Scientist: The target is a CARD domain-containing protein from Thermotogae: MPGKVERLESIRRTLAILLDDVQWKLDDVVLTIGDLIDEEKKLSLDALKNLGMLKRERREMLSIYLKAVEDRNEIVKRMVEDLWDVPENNLKEALEKLNELLKEEREPPGPA

The starting design is a 64-residue minibinder: MSRFTSEDLDEAIELSSIIKRFERELIREYKEAGASPEIIEELEKANEATEKLLRFLRRRRARR

The two are predicted to dock like this:
């Protein structure tokens, strides 16, 4: 059976591979969120071209809706910035902690 | 670089829920007014995008 150091090294290599894979997948998620926001904005603007079909009260509430969309999108943009970095940073922190554990668990060959 | 807090997540979820409900009301009102299928389809796509984002945000909150 592999020793503790060898098992920890195997885990470390696996985490390094996952870090690379996670970054590619996270880029796809970030782009997908951006596309959803852009699609919502595009479609909402197209729908606004038909305001005459709405009752007055609904037309008057559209500014409240548009502000809510803008406010939500600003918050989501901050989330997207964190999504870009957070899983990568978490894996880097895990790798750093694992490297520290490997140094603590690695015993130099002792004269005995 | 901006920070995204637990309070920001709660606010984004609340705003998205409000947006989703308003979009459903818009769709209902356009249908009652006899709007073309193209207008309805555009609004349904916007509402679907809101729904997908809301589900993503709720999953993120649940994982905290």
């Amino acid at each position: 059976m592999p020793g503790k150091v060898e098992r920890l090294e195997s885990i470390r290599r696996t985490l390094a591979i996952l870090l690379d894979d996670v970054q590619w997948k996270l880029d796809d998620v970030v782009l997908t969120i951006g596309d959803l926001i852009d699609e919502e904005k595009k479609l909402s603007l197209d729908a606004l071209k038909n305001l005459g079909m709405l009752k007055r009260e609904r037309r008057e509430m559209l500014s409240i809706y548009l502000k809510a969309v803008e406010d939500r999108n600003e918050i989501v943009k901050r989330m997207v910035e964190d999504l870009w970095d957070v899983p990568e940073n978490n894996l880097k922190e895990a790798l750093e902690k694992l490297n520290e554990l490997l140094k603590e668990e690695r015993e130099p060959p002792g004269p005995a | 670089m901006s920070r995204f807090t637990s309070e920001d997540l709660d606010e984004a979820i609340e705003l998205s829920s409000i947006i989703k409900r308003f979009e459903r009301e818009l769709i209902r009102e356009y249908k009652e007014a006899g709007a073309s299928p193209e207008i309805i389809e555009e609004l349904e796509k916007a509402n679907e995008a809101t729904e997908k984002l809301l589900r993503f945000l709720r999953r993120r909150r649940a994982r905290r």

How does it sit?

Colleague: Its two helices lie against a mostly helical surface. On the first, Ile19 and Phe22 flank target Tyr65, while Tyr30 meets target Met53 and Leu54. The second runs past target Leu43, Leu36 and Met79. These structures and all binding outcomes are computed, so experiments might show something different.

Scientist: How would binding shift if the binder took on Phe4 to Asn and Tyr30 to Gln?

Colleague: It would likely weaken sharply, with no reliable pose. Phe4, in the opening loop, rested against target Ile75, Arg78, Met79 and Asp82. Both mutations replace rings with smaller polar amides, probably sacrificing hydrophobic contact, though their effects can't be separated.

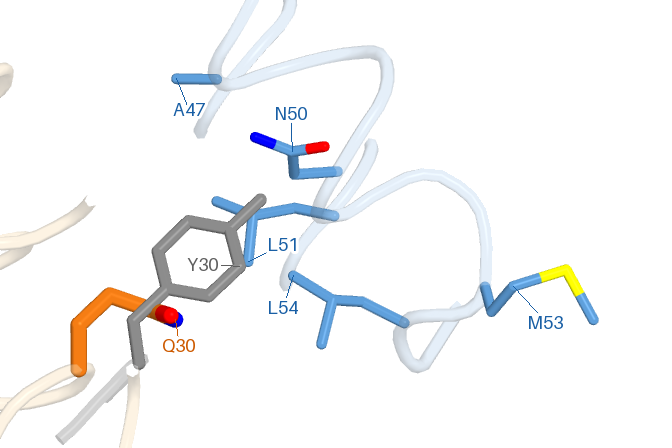
Tyr30 to Gln near target Asn50, Met53 and Leu54, with the old side chain gray, the new one orange and target residues blue. In every panel, a dashed line is a polar contact in that particular model; the text follows the consensus of the predictions, so the two can differ.

Scientist: Suppose Ile19 to Lys and Glu42 to Trp were present. Would this be a poorer binder?

Colleague: Yes, a far poorer one is predicted, and its placement is uncertain. Ile19 nestled among target Tyr65, Ala68, Val69 and Arg72, where a positive charge may be unwelcome. Tryptophan on the second helix could also crowd target Leu43.

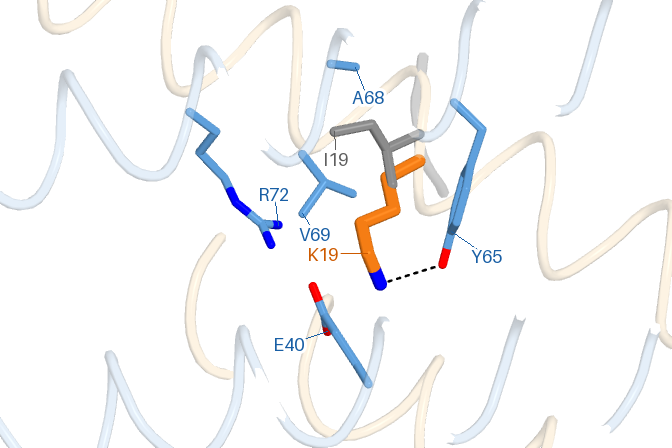
Ile19 to Lys near target Tyr65, Ala68, Val69 and Arg72.

Scientist: Is binding impaired by Asp8 to Glu, Glu29 to Asp and Glu42 to Thr?

Colleague: Yes, it is predicted to suffer. On the first helix, Glu8 and Asp29 keep salt bridges to target Arg78 and Arg58, respectively. However, their packing against the target goes, as does the hydrogen bond to the target's Lys55 backbone. Thr42 only grazes target Asp46.

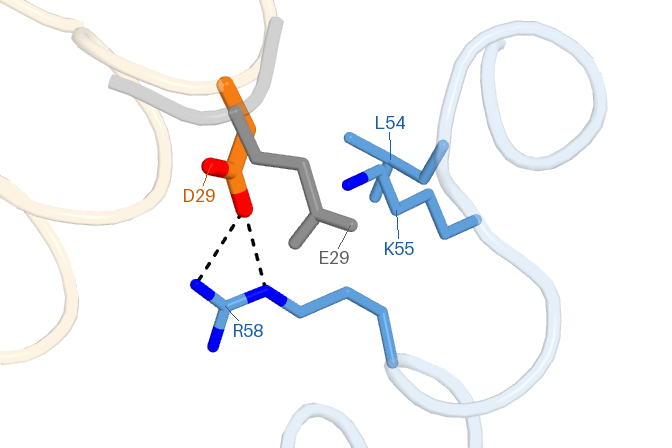
Glu29 to Asp beside target Leu54, Lys55 and Arg58.

Scientist: Do Arg3 to Lys, Glu25 to Gly and Glu42 to Thr make it bind better?

Colleague: Yes, predicted binding goes up, and this replaces the starting design as the reference we build on. Thr42 keeps contact with target Leu43 while removing a negative charge near target Asp46, which may help. Lys3 remains peripheral, Gly25 gives up a salt bridge to target Arg58, and binder Ser16 loses its hydrogen bond to target Arg72, so the contacts don't fully explain the gain.

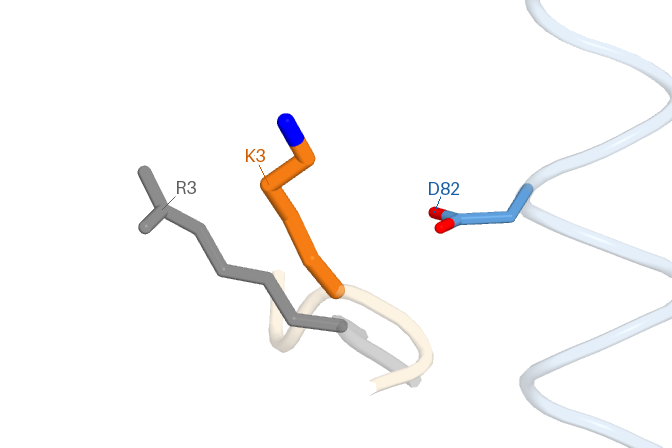
Arg3 to Lys near target Asp82.

Scientist: Could Ile19 to Gln, Ala35 to Tyr and Ala46 to His give a tighter hold?

Colleague: No, a much looser hold is expected, without a dependable pose. Position 19 turns polar, while alanines touching target Met53 and Leu43 become bulky. Any of these could contribute.

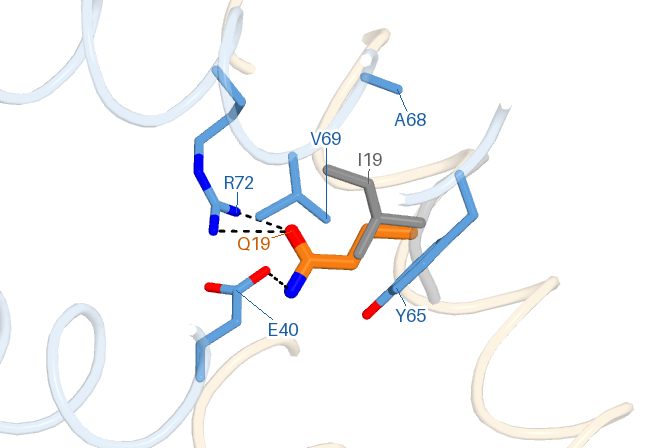
Ile19 to Gln near target Tyr65, Ala68, Val69 and Arg72.

Scientist: How would binding shift with Ile19 to Tyr, Glu29 to Trp and Tyr30 to Ile?

Colleague: It would probably fall steeply. No trustworthy pose emerges, but tryptophan cannot preserve Glu29's salt bridge to target Arg58, and tyrosine may be too large for Ile19's niche.

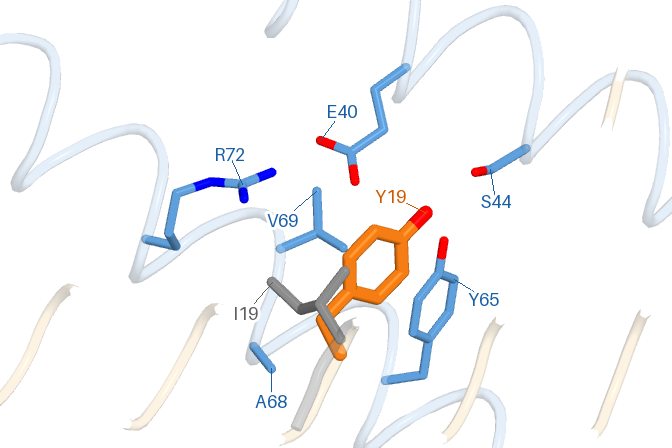
Ile19 to Tyr, overlaid on the earlier design's pose, near target Tyr65, Val69 and Arg72.

Scientist: Suppose the binder carried Tyr30 to Phe and Leu43 to Ala. Would it be poorer?

Colleague: No, it is predicted to be better, and becomes the reference. Without the hydroxyl, Phe30 loses hydrogen bonds to the target backbone at Ala47 and Asn50, but lies against target Ala47, Met53 and Leu54. Binder position 43 switches from target Ala47 to target Leu43, which binder Glu23 and Leu26 now also reach. Together, the smaller side chains may let the helices settle closer.

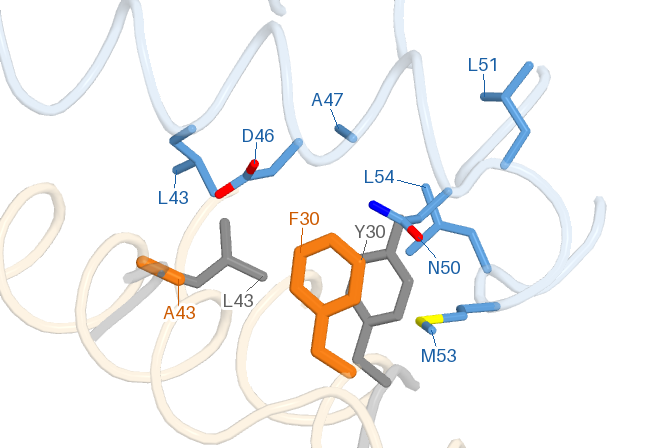
Tyr30 to Phe and Leu43 to Ala near target Leu43, Ala47, Met53 and Leu54.

Scientist: Is binding impaired by Glu29 to Asp, Ala33 to Ile and Ala35 to Tyr?

Colleague: Yes, in the prediction it is. Asp29 adds a salt bridge to target Lys55, and Tyr35, in the connecting loop, hydrogen-bonds to target Asn50. But Ile33 hardly reaches target Met53, and binder Glu23 loses target Leu43 and Tyr65. Local gains may be disturbing the wider fit.

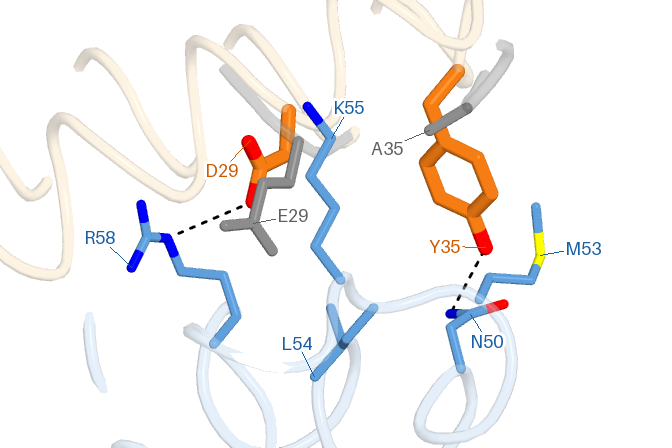
Glu29 to Asp and Ala35 to Tyr near target Asn50, Met53, Lys55 and Arg58.

Scientist: Do Ile19 to Gln and Glu23 to Gln improve binding?

Colleague: No, predicted binding stays about the same, so the reference stands. Gln19 keeps isoleucine's neighbors and hydrogen-bonds to the target's Arg72 and Ala68 backbone, so a polar residue can fit here. Gln23 removes a like charge near target Glu40. Losses along the second helix, including Phe56's contact with target Leu83, may offset this.

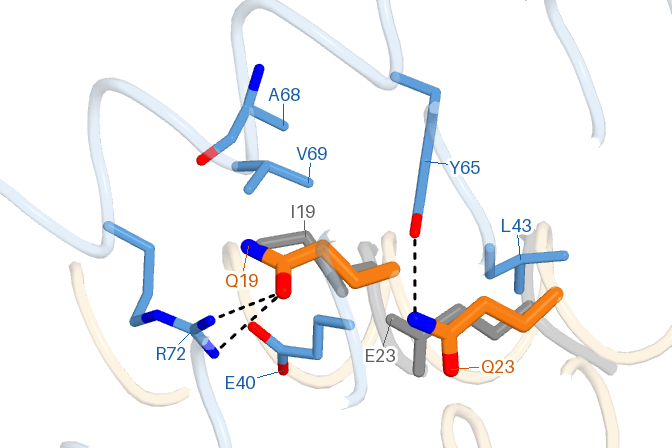
Ile19 to Gln and Glu23 to Gln near target Glu40, Tyr65, Ala68 and Arg72.

Scientist: Could Lys45 to Arg and Arg63 to Ser tighten the hold?

Colleague: No, the modelled hold stays similar. On the second helix, position 45 remains positive and against target Glu39, while position 63 has no lasting target contact either way.

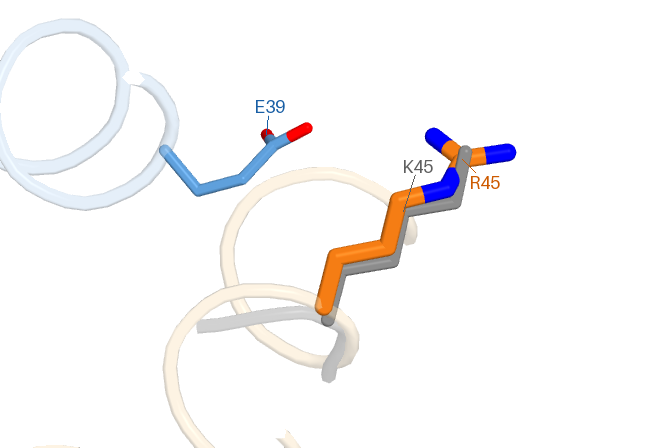
Lys45 to Arg beside target Glu39.

Scientist: How would binding respond to Phe30 to Ala and Phe56 to Trp?

Colleague: It would likely weaken greatly. Ala30 no longer reaches target Ala47, Met53 or Leu54, and binder Leu26 also loses that leucine. Trp56 keeps target Met79 and Leu83 but loses target Val29. Reduced hydrophobic contact at both ends is a plausible cause.

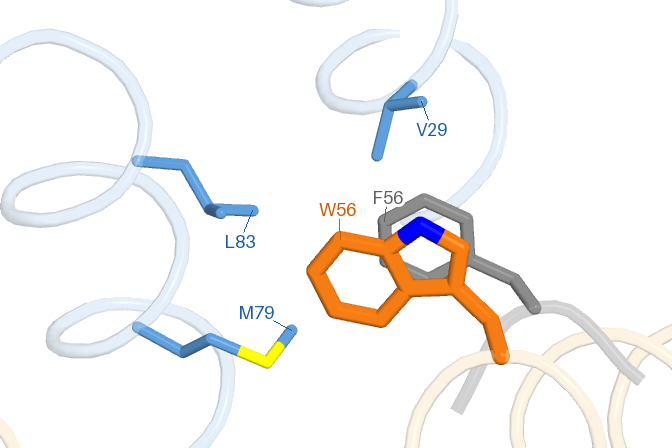
Phe56 to Trp near target Val29, Met79 and Leu83.

Scientist: Suppose Phe22 to Met, Glu23 to Ser and Glu29 to Val were present. Would it bind more poorly?

Colleague: Yes, far more poorly by prediction, with no settled pose. Phe22 covered target Arg58, Met61, Leu62 and Tyr65, while the glutamates bonded to target Tyr65, Lys55 and Arg58. Changing all three probably strips too much from the first helix.

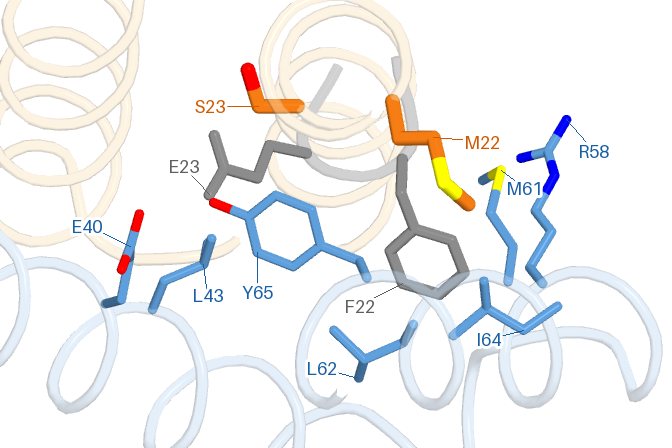
Phe22 to Met and Glu23 to Ser near target Arg58, Met61, Leu62 and Tyr65.

Scientist: Is binding hurt by Phe4 to Tyr and Ala35 to Trp?

Colleague: Yes, a large loss is predicted. Tyr4 loses target Ile75 and the backbone hydrogen bond to target Asp82. Trp35 gains target Asn50, but nearby Phe30 loses target Ala47. Either larger loop residue could be disturbing the fit.

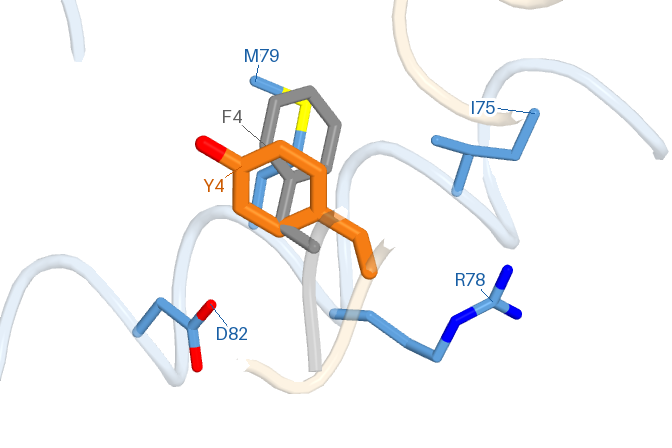
Phe4 to Tyr near target Ile75, Arg78, Met79 and Asp82.

Scientist: Do Glu29 to Asp and Arg60 to Tyr make it bind better?

Colleague: No, computed binding is about level. Here Asp29 preserves both the salt bridge to target Arg58 and the hydrogen bond to the target's Lys55 backbone. Tyr60 rests on target Leu83, as arginine did.

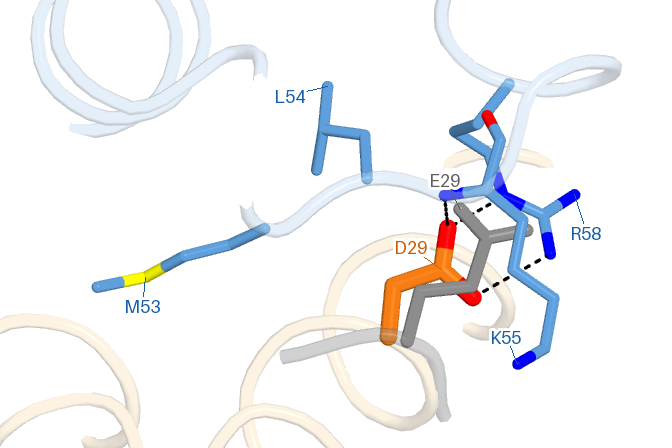
Glu29 to Asp beside target Leu54, Lys55 and Arg58.

Scientist: Could Glu32 to Trp, Ala46 to His and Ala49 to Met give a firmer hold?

Colleague: No, a looser one is expected. His46 and Met49 touch more of the target around its Leu36, but Trp32 forfeits a salt bridge to target Lys55, and binder Thr50 loses its hydrogen bond to target Glu40. The added packing apparently doesn't compensate.

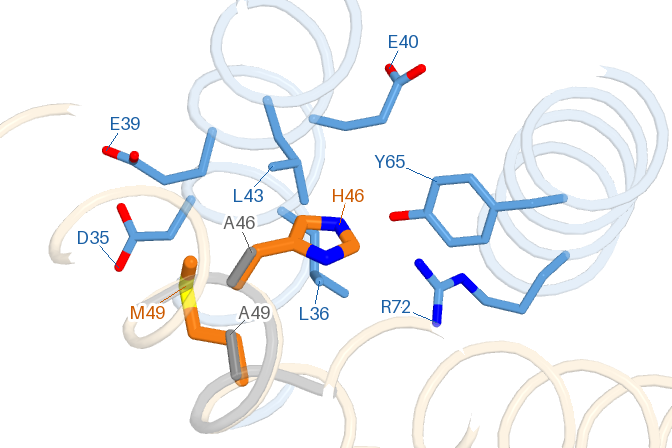
Ala46 to His and Ala49 to Met near target Leu36, Glu39, Glu40 and Leu43.

Scientist: How would binding shift with Thr42 to His, Lys45 to Tyr and Ala49 to Leu?

Colleague: It would probably not shift much. His42 keeps target Lys42 but loses target Leu43, Tyr45 stays against target Glu39, and Leu49 adds target Asp35. This stretch seems fairly tolerant.

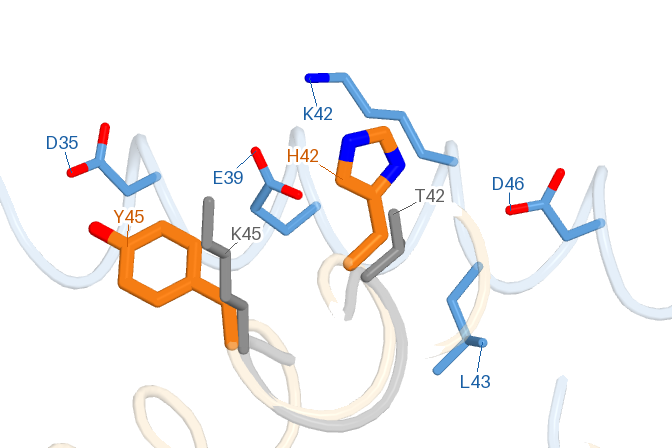
Thr42 to His and Lys45 to Tyr near target Glu39, Lys42 and Leu43.

Scientist: Which design comes out best?

Colleague: The reference from round seven, predicted to bind far better than the start. It carries Arg3 to Lys, Glu25 to Gly, Tyr30 to Phe, Glu42 to Thr and Leu43 to Ala: MSKFTSEDLDEAIELSSIIKRFERGLIREFKEAGASPEIIETAEKANEATEKLLRFLRRRRARR

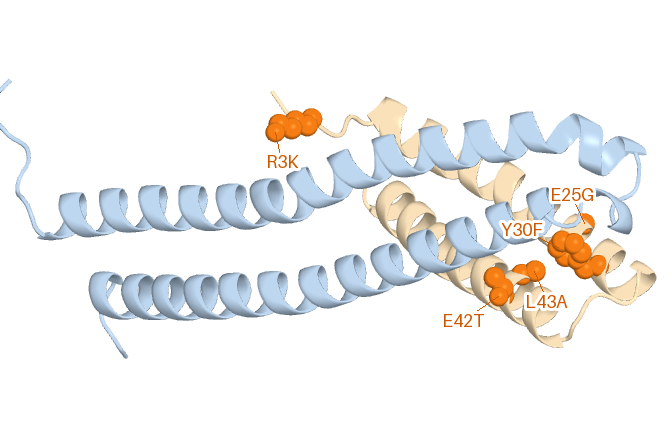
The final complex, with the target pale blue, the binder pale orange and side chains differing from the start as orange spheres.

Scientist: What does this target want from a binder?

Colleague: The predictions favor phenylalanines on its hydrophobic patches: Phe4 at target Ile75 and Met79, Phe22 at target Met61 and Tyr65, Phe30 at target Met53 and Leu54, and Phe56 at target Val29 and Leu83. Binder position 19 suits isoleucine, or glutamine alongside Gln23. Acids at binder positions 29 and 32 complement target Arg58 and Lys55, while an uncharged residue at 42 and a small one at 43 appear to suit the second helix.

The predictions disfavor combinations that remove the ring at binder position 30, replace Phe4, put lysine or tyrosine at 19, or enlarge Ala35 or Ala46. Since every round combines mutations, each single-position preference remains an inference.